# Fitting a nanobody to a lysine-edged hydrophobic patch

This site asks a binder to cover exposed nonpolar side chains while accommodating the charges beside them. It lies on a UPF0033 domain-containing protein from Bacillales, where helices and an adjoining loop present proline, methionine, isoleucine, valine and tryptophan among lysines and an aspartate.

Target sequence: MADMVVDTKGLACPMPIVKAKKAMDGMQSGQTMEVLSTDKGSLNDFTAWVKQTGNELVSHEVENGVYKFLVKKL

Starting nanobody (VHH): QLQLVESGGGLVQPGGSLRLSCAASGFSILENYTAWVRQPHGKGLEYIATIFPRSPFTWYSDSVKGRFTISRDNAKNTLYLQMNSLKPEDTAMYYCAKTDGAGGSSDFLGYKGQGTQVTVSS

In silico complex, binder last:
């Protein structure tokens, strides 16, 4: 169960990671957020973003065109 | 008031390079989500590069990744786009933009300059 849910469905790159970063600024280390996106580029974007910033993409799933990313702030 | 002024566009041969500048006033480039967007004639806007506030994180669209580099100079409050290996399909009006971070799918267009034309043609 994520500590926060960030809905970015319908938004194109780069807006999902922009909104996720803004939400993460309000989180504490060790907390998680679930990010919902319908943009096909989101997996690559989130993977690059967490790697470059020292955070963790814990998991992701895709169902009916909706990506659900579980991101942990480290 | 907020103001963004793009410069550095022009006519260049394929394979060439240009460096675009965006002078900002009324807000801090370091503190804001800023981006370069472009609009080919008669087509929609395309987000091509962004740099995050107070962060080295940059994002590039697949169409420019590896060829373009976004950067900022916080002392001059100026955003840059270094464009290398230019192609005819890069021909467009180029804008710098700032988002307020609150809106919908076209949010980078909340504040943008008048643009600078880049034309890649032999």
């Amino acid at each position: 169960m994520a500590d926060m849910v960030v809905d970015t469905k319908g938004l194109a790159c780069p807006m999902p990671i922009v909104k996720a970063k803004k939400a993460m600024d309000g989180m504490q280390s060790g907390q998680t957020m679930e990010v919902l996106s319908t943009d096909k580029g989101s997996l690559n974007d989130f993977t690059a973003w967490v790697k470059q910033t020292g955070n963790e993409l814990v998991s992701h799933e895709v169902e009916n065109g909706v990506y659900k990313f579980l991101v942990k702030k480290l | 008031q907020l103001q963004l002024v793009e410069s550095g566009g022009g006519l260049v041969q394929p394979g060439g390079s240009l460096r675009l500048s965006c002078a900002a006033s009324g807000f801090s480039i370091l503190e804001n989500y800023t981006a370069w967007v472009r609009q080919p004639h008669g087509k929609g806007l395309e987000y091509i590069a962004t740099i995050f506030p107070r962060s080295p994180f940059t994002w590039y669209s697949d169409s420019v990744k590896g060829r373009f580099t976004i950067s900022r100079d916080n002392a001059k409050n100026t955003l840059y786009l270094q464009m290398n290996s230019l192609k005819p399909e890069d021909t467009a009006m180029y804008y710098c933009a700032k988002t307020d971070g609150a809106g919908g799918s076209s949010d980078f267009l909340g504040y943008k300059g008048q643009g600078t034309q880049v034309t890649v043609s032999s």

Residues are numbered sequentially along each chain, not by an antibody scheme. All structures and effects here come from a structure prediction model, and binding has not been measured. Each trial mutates the running best, initially the starting nanobody, and mutations carry forward only where stated.

## Trial 1: Tyr33Leu

Binder Tyr33 rests against Val18 on a target helix. With leucine in its place, the nanobody is predicted to bind more weakly. The model finds no reliable pose, so the new contacts are unknown. A shorter, branched side chain may cover the valine less well than a flat ring.

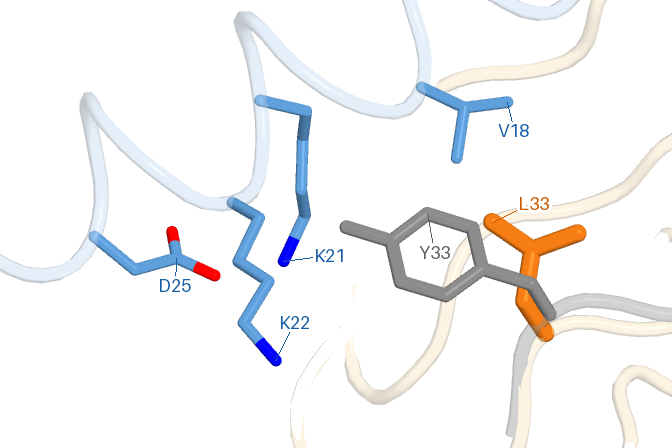
Tyr33Leu, with the old side chain in gray, the new one in orange, and target Val18, Lys21, Lys22 and Asp25 in blue. These views use one predicted model apiece and draw its polar contacts as dashes; only those that persist from model to model count as bonds in the text.

## Trial 2: Ser55Gly

Ser55, in the binder's second variable loop, has no consistent contact with the target. Removing its side chain is predicted to be harmless but brings no gain, so serine stays. Glycine makes no lasting contact either, which probably explains the indifference.

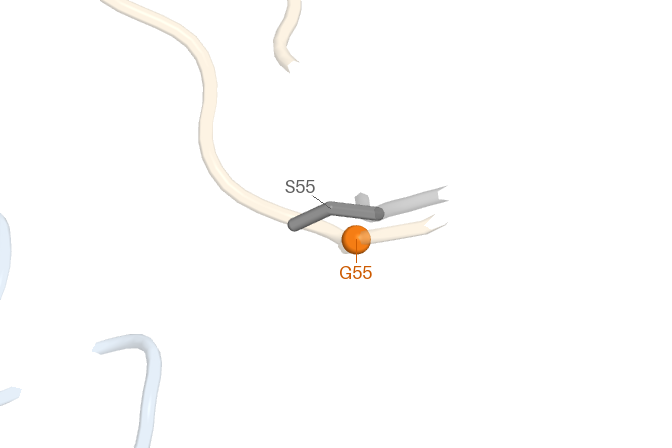
Ser55Gly, with no target residue near enough to draw.

## Trial 3: Phe57Leu

Binder Phe57 lies against target Ile17, Trp49 and Gln52. The leucine variant is far inferior by the score and cannot be placed with confidence. Since leucine is also nonpolar, the size or flat face of the ring seems to matter beyond hydrophobicity alone.

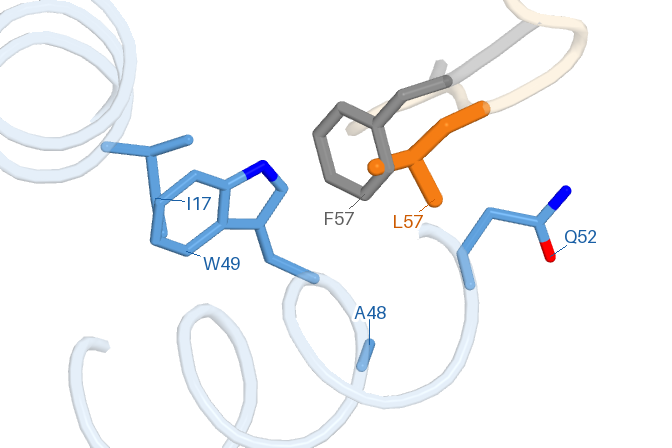
Phe57Leu beside target Ile17, Ala48, Trp49 and Gln52.

## Trial 4: Phe52Ile and Gly103Glu

Binder Phe52 covers target Ile17, Val18 and Lys21, while Gly103, in the third variable loop, forms a backbone hydrogen bond with target Lys19. By the model, the double mutant is less likely to bind. Its pose is uncertain. Isoleucine may leave a gap, or glutamate may restrict a flexible backbone, and this trial cannot separate the two.

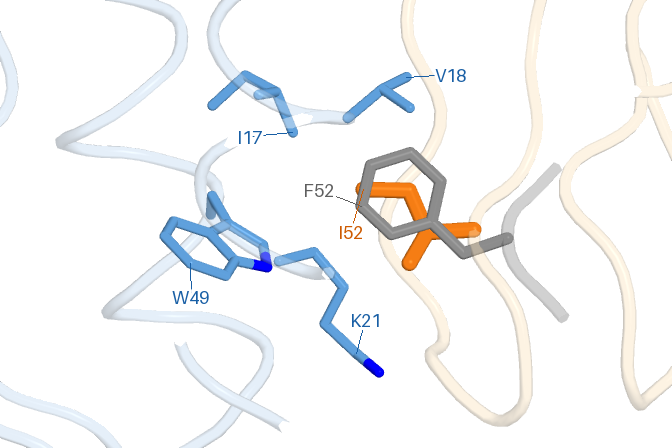
Phe52Ile among target Ile17, Val18, Lys21 and Trp49.

## Trial 5: Tyr33Phe and Ser106Arg

Binder Tyr33 touches target Val18, and Ser106 has no regular partner. The pair is predicted to be helpful, and this design becomes the running best. Phe33 keeps Val18 and adds target Lys21, while Arg106 makes no stable contact. Losing the hydroxyl may let the ring settle against the lysine's hydrocarbon stem, although either mutation could supply the gain.

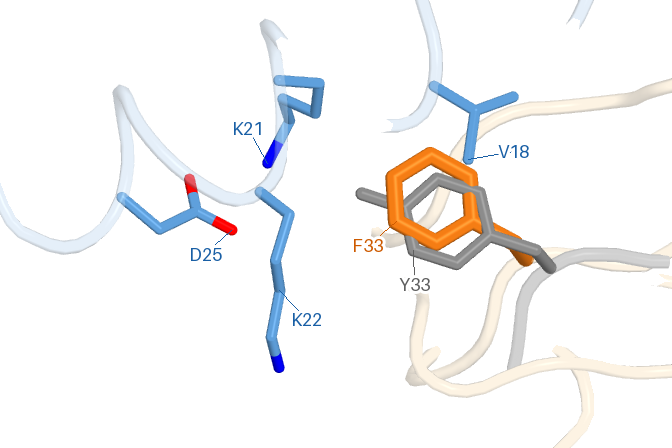
Tyr33Phe near target Val18, Lys21, Lys22 and Asp25.

## Trial 6: Phe108Asp

In the running best, Phe108 leans on target Pro14 and Met15. Aspartate is about equal by the score and is not adopted. It has no persistent contact with the target, which suggests that the ring's packing contributes little in this design.

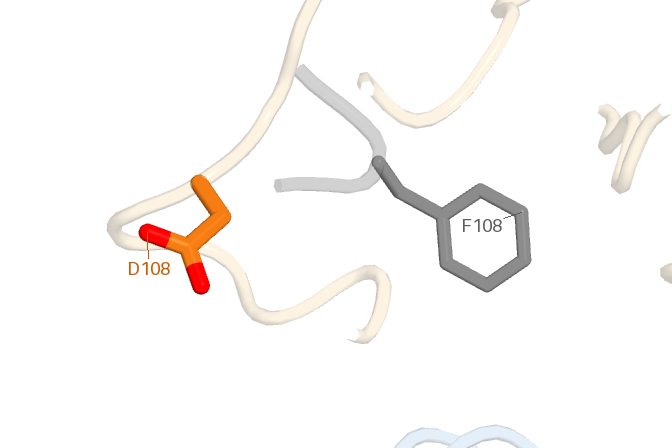
Phe108Asp, with the old binder laid onto the new pose and no target residue close enough to show.

## Trial 7: Gly104Asp

Gly104 sits in the binder's third variable loop without steadily engaging the target. The aspartate variant is predicted to bind more tightly and takes over as the running best. Asp104 also lacks a partner, but binder Arg106 now reaches target Leu11. The benefit may be indirect, through a changed loop shape or a negative charge that suits the site's lysines.

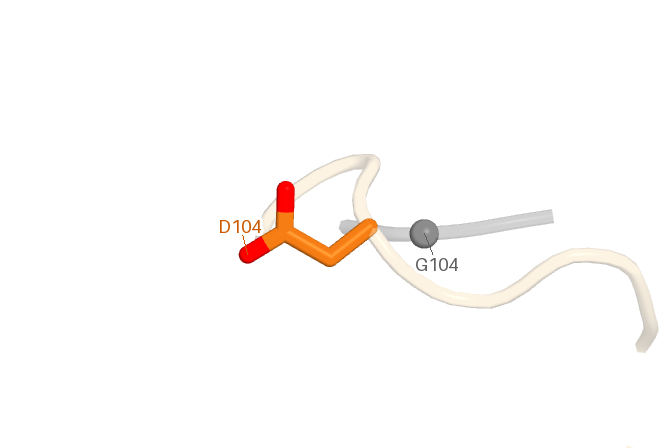
Gly104Asp, with no target residue within drawing range.

## Trial 8: Phe33Asp, Phe57Asn and Phe108Val

Binder Phe33 now meets target Val18, Lys21 and Lys22; Phe57 meets Ile17, Ala48, Trp49 and Gln52; and Phe108 meets Pro14, Met15 and Val18. Replacing all three rings is predicted to be very harmful, and no dependable pose emerges. Small polar groups at 33 and 57 probably cover the nonpolar surface poorly, though the individual effects are unresolved.

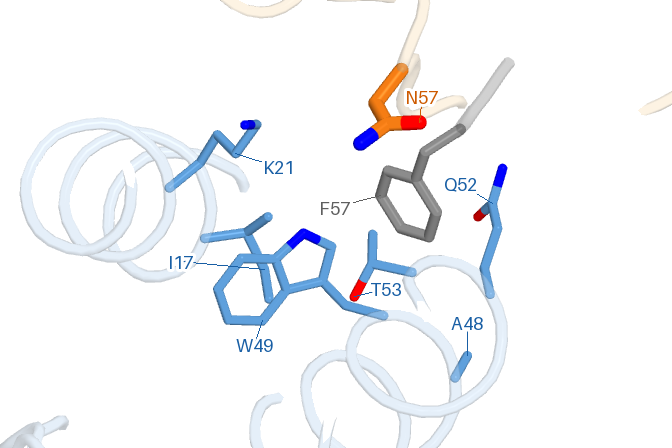
Phe57Asn with target Ile17, Lys21, Ala48, Trp49, Gln52 and Thr53.

## Trial 9: Phe52Trp and Phe57Gln

Binder Phe52 and Phe57 share target Ile17 and Trp49, among other contacts. The variant is much less likely to bind, by the model, which cannot settle on a placement. Tryptophan may crowd the shared space, while glutamine gives up an aromatic face.

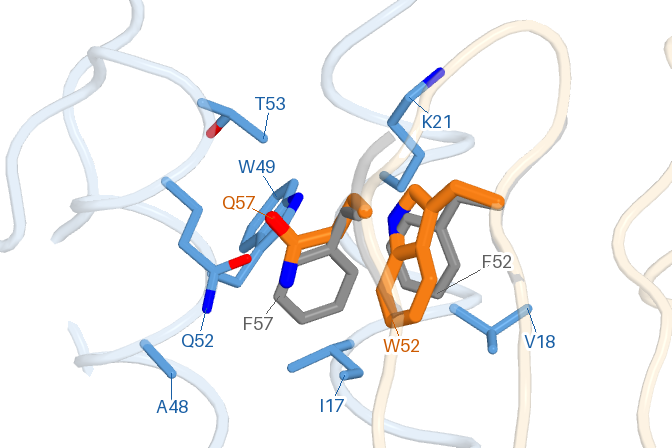
Phe52Trp and Phe57Gln laid onto the earlier design's pose, near target residues including Ile17, Val18, Trp49 and Gln52.

## Trial 10: Phe52Tyr

This mutation adds only a hydroxyl to the binder ring that contacts target Ile17, Val18, Lys21 and Trp49. The nanobody is predicted to bind far more weakly. There is no trustworthy pose to inspect, but the hydroxyl plausibly lacks room, or is shielded from water without gaining a hydrogen bond partner.

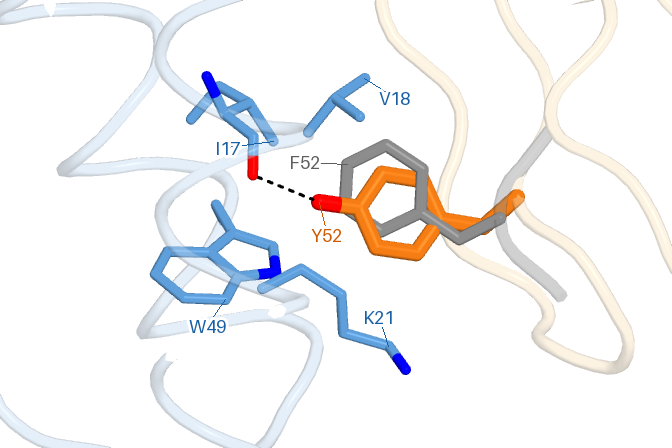
Phe52Tyr beside target Ile17, Val18, Lys21 and Trp49.

## Trial 11: Phe57Met

Methionine replaces the binder ring that spans target Ile17, Ala48, Trp49 and Gln52. By the score, the result is greatly inferior, and its position on the target is unclear. Both leucine and methionine fall short as single mutations, suggesting that this surface favors a rigid aromatic group.

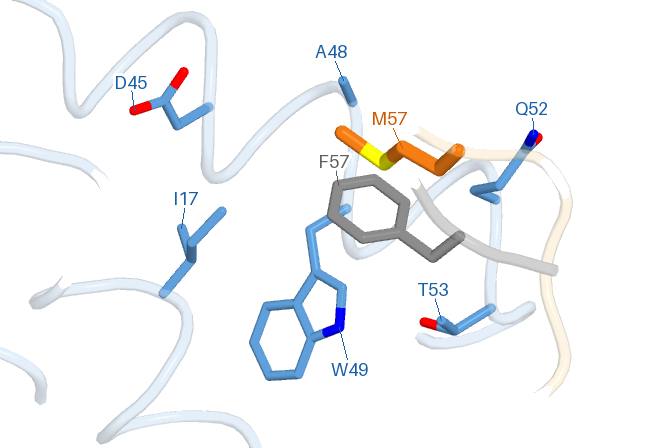
Phe57Met with target Ile17, Asp45, Ala48, Trp49, Gln52 and Thr53.

## Trial 12: Thr50Trp and Phe108Val

Binder Thr50 touches target Pro14, and Phe108 covers Pro14, Met15 and Val18. Together the mutations are predicted to be strongly harmful. Trp50 spreads over those same target residues, Val108 disengages, and binder Gly101 gains a backbone hydrogen bond to target Lys19. Meanwhile binder Tyr47, Trp59 and Arg106 lose target Pro14, Ile17 and Leu11, respectively. The bulky indole may disturb its neighbors, although it is not tested alone.

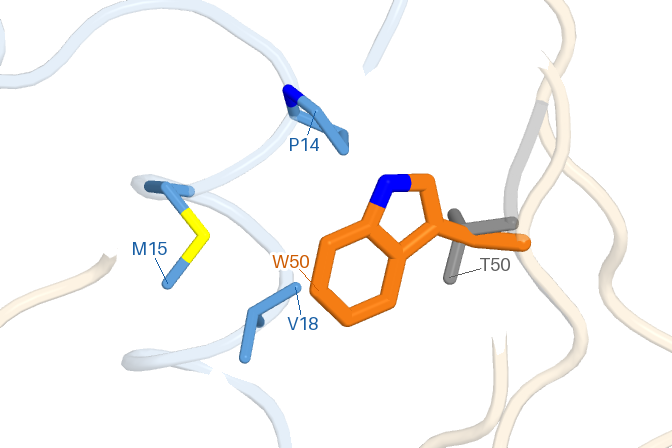
Thr50Trp against target Pro14, Met15 and Val18.

## Trial 13: Ala102Ser, Gly103Ser and Gly110Asp

Of these binder residues, only Gly103 consistently engages the target, through its backbone hydrogen bond to Lys19. The triple mutant is superior by the score and becomes the running best. Ser102 now makes that backbone bond, Ser103 only grazes Lys19, and Asp110 has no steady partner. The loop may sit more favorably against the lysine, or the added charge may help at a distance, but no single mutation can be credited.

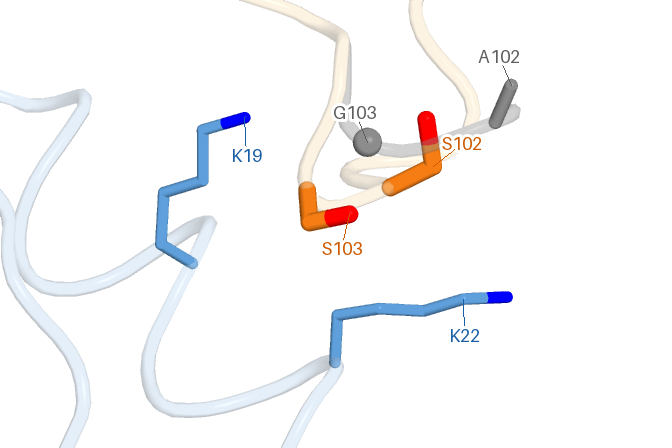
Ala102Ser and Gly103Ser near target Lys19 and Lys22, with the old binder laid onto the new pose.

## Trial 14: Phe52Trp, Phe57His and Ser102Glu

Binder Phe52 and Phe57 cover the area around target Ile17 and Trp49, and Ser102 holds the backbone bond to target Lys19. Predicted binding is far weaker, with no convincing pose. Both new rings are aromatic, so size and polarity may matter too, though the glutamate could also be responsible.

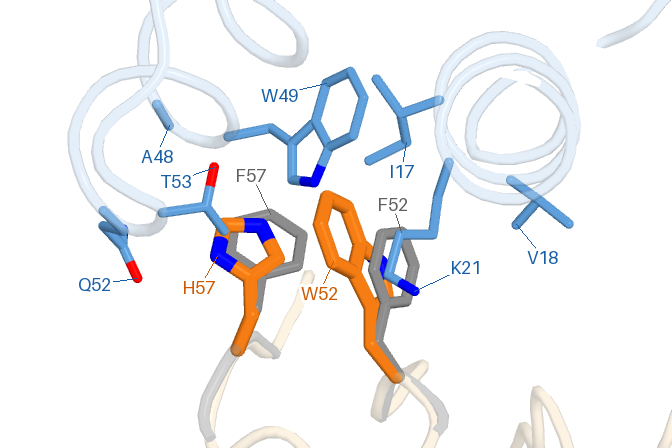
Phe52Trp and Phe57His laid onto the earlier design's pose, near target residues including Ile17, Lys21, Trp49 and Gln52.

## Trial 15: Thr50Met, Phe57Ile and Trp59Arg

Binder Thr50 contacts target Pro14, and Phe57 contacts Ile17, Trp49 and Gln52. Binder Trp59 lies across target Cys13, Pro14, Ile17 and Asp45, hydrogen bonding to the aspartate. The model rates this variant much less likely to bind.

Met50 extends to target Ile17 and Val18, Arg59 forms a salt bridge with Asp45, and binder Tyr47 and Phe108 gain contacts. However, Ile57 retains only Gln52, Arg59 leaves Cys13 and Pro14, and binder Phe52 loses Val18. The new interactions apparently cannot replace broad aromatic packing.

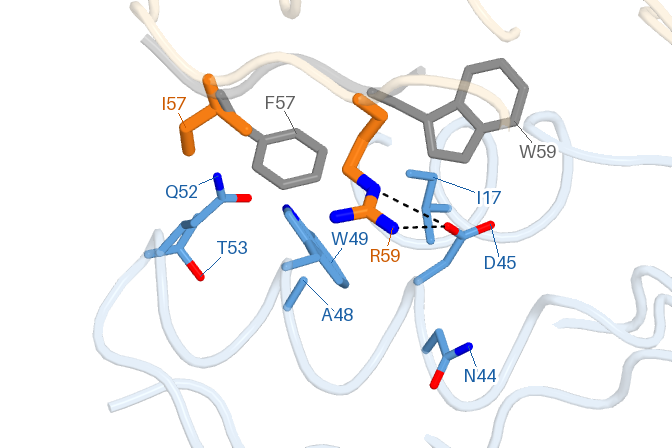
Trp59Arg and Phe57Ile with target residues including Ile17, Asp45, Trp49 and Gln52.

## Trial 16: Phe33Tyr and Arg106Ser

These mutations restore the starting residues where binder Phe33 touches target Val18 and Lys21, and Arg106 touches target Leu11. The reversal is predicted to be very harmful. Tyr33 keeps the ring's contacts and adds target Lys22, but Ser106 merely brushes Leu11 and Met15, and binder Ser102 loses its bond to Lys19. A looser third loop may be the cause, although a cost from the hydroxyl cannot be excluded.

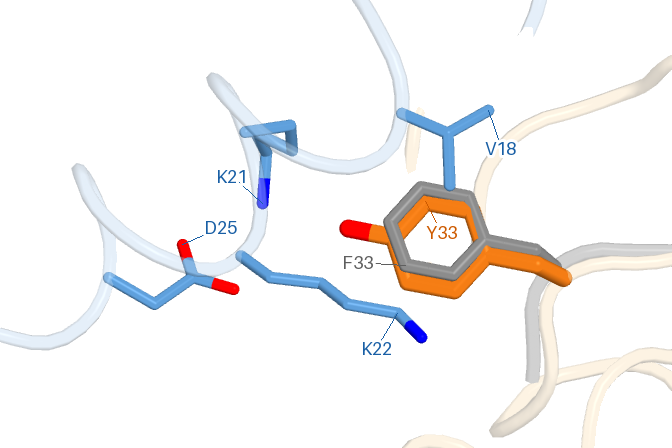
Phe33Tyr beside target Val18, Lys21, Lys22 and Asp25.

## Trial 17: Ser28Thr, Phe33Tyr and Phe108Gly

Binder Ser28 has no regular contact, Phe33 rests on target Val18 and Lys21, and Phe108 on Met15 and Val18. The variant proves far inferior by the score. Tyr33 again adds target Lys22, while neither Thr28 nor Gly108 engages. Target Lys19 loses a backbone hydrogen bond with binder Ser105 and gains one with Gly101. Because aspartate is tolerated at 108 in trial 6, glycine's flexibility or the hydroxyl at 33 may matter more than the missing ring.

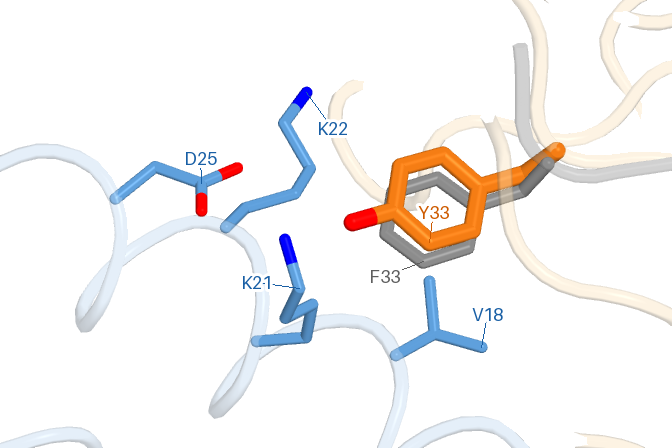
Phe33Tyr with target Val18, Lys21, Lys22 and Asp25 around it.

## Trial 18: Trp59Tyr and Asp107Trp

Binder Trp59 covers target Cys13, Pro14, Ile17 and Asp45, whereas Asp107 only skims Met15. This design is predicted to bind much more weakly. Tyr59 preserves the tryptophan's contacts, including the hydrogen bond to Asp45, so these do not explain the drop. Trp107 finds no stable partner, binder Phe108 loses Met15 and Val18, and Ser105 loses its bond to target Lys19. A disturbed third loop is one possible cause.

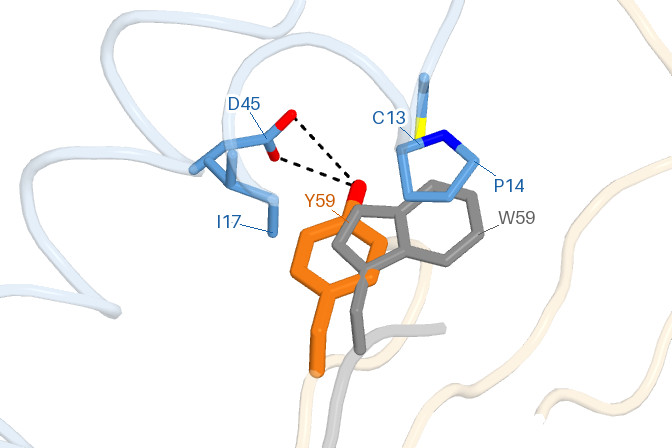
Trp59Tyr against target Cys13, Pro14, Ile17 and Asp45.

## Trial 19: Phe52Trp, Trp59Ile and Asp107Val

Binder Phe52 contacts target Ile17, Val18, Lys21 and Trp49; Trp59 spans Cys13, Pro14, Ile17 and Asp45; and Asp107 grazes Met15. The combination is predicted to be severely harmful.

Trp52 keeps only Ile17 and Lys21, Ile59 loses Cys13, Pro14 and the hydrogen bond, and Val107 remains marginal. Binder Tyr47 and Phe57 gain contacts, but Ser102 and Ser105 release target Lys19, and Phe108 leaves Val18. The altered shapes probably spoil the fit across the site.

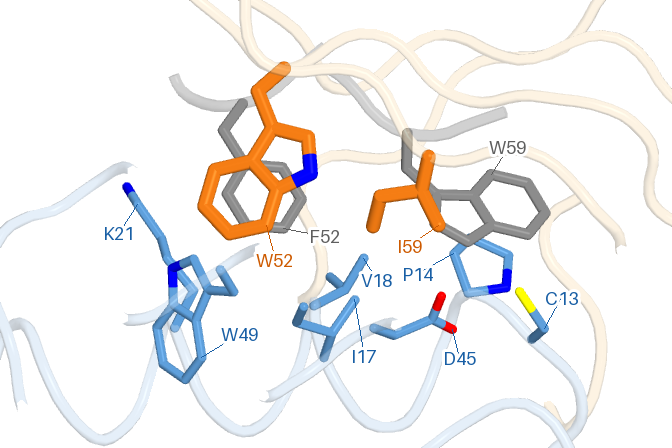
Trp59Ile and Phe52Trp with target Cys13, Pro14, Ile17, Val18, Lys21, Asp45 and Trp49.

## The overall best design

The design from trial 13 is the overall best, carrying Tyr33Phe, Ala102Ser, Gly103Ser, Gly104Asp, Ser106Arg and Gly110Asp. It is far superior to the start by the score, and its interface is predicted with confidence.

Final sequence: QLQLVESGGGLVQPGGSLRLSCAASGFSILENFTAWVRQPHGKGLEYIATIFPRSPFTWYSDSVKGRFTISRDNAKNTLYLQMNSLKPEDTAMYYCAKTDGSSDSRDFLDYKGQGTQVTVSS

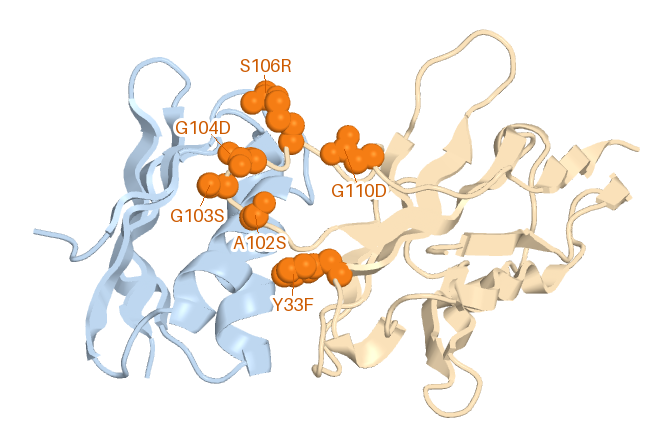
The final complex, with the target in pale blue, the binder in pale orange, and side chains that differ from the start as orange spheres.

## What this target wants from a binder

The predictions favor an aromatic core over the target's nonpolar patch. The clearest preferences are for phenylalanine at binder positions 52 and 57, around target Ile17 and Trp49. Phenylalanine also suits position 33, against target Val18 and Lys21. Binder Trp59 combines packing with a hydrogen bond to target Asp45, while Tyr47 and a compact Thr50 cover target Pro14. The evidence there is thinner, since 50 and 59 change only in combinations and 47 is never varied.

At the edge, the model favors a third loop that makes backbone hydrogen bonds to target Lys19 through Ser102 and Ser105, with Arg106 on target Leu11. Aspartate at binder position 104 is predicted to help without a direct contact. Binder Phe108 covers target Met15 and Val18, though it appears dispensable in an earlier design.

The predictions argue against aliphatic replacements at 33 and 57 and an added hydroxyl at 52. Less directly, they also disfavor polar groups at 57, tryptophan at 52, extra bulk at 50, and hydrophobic replacements for binder Asp107.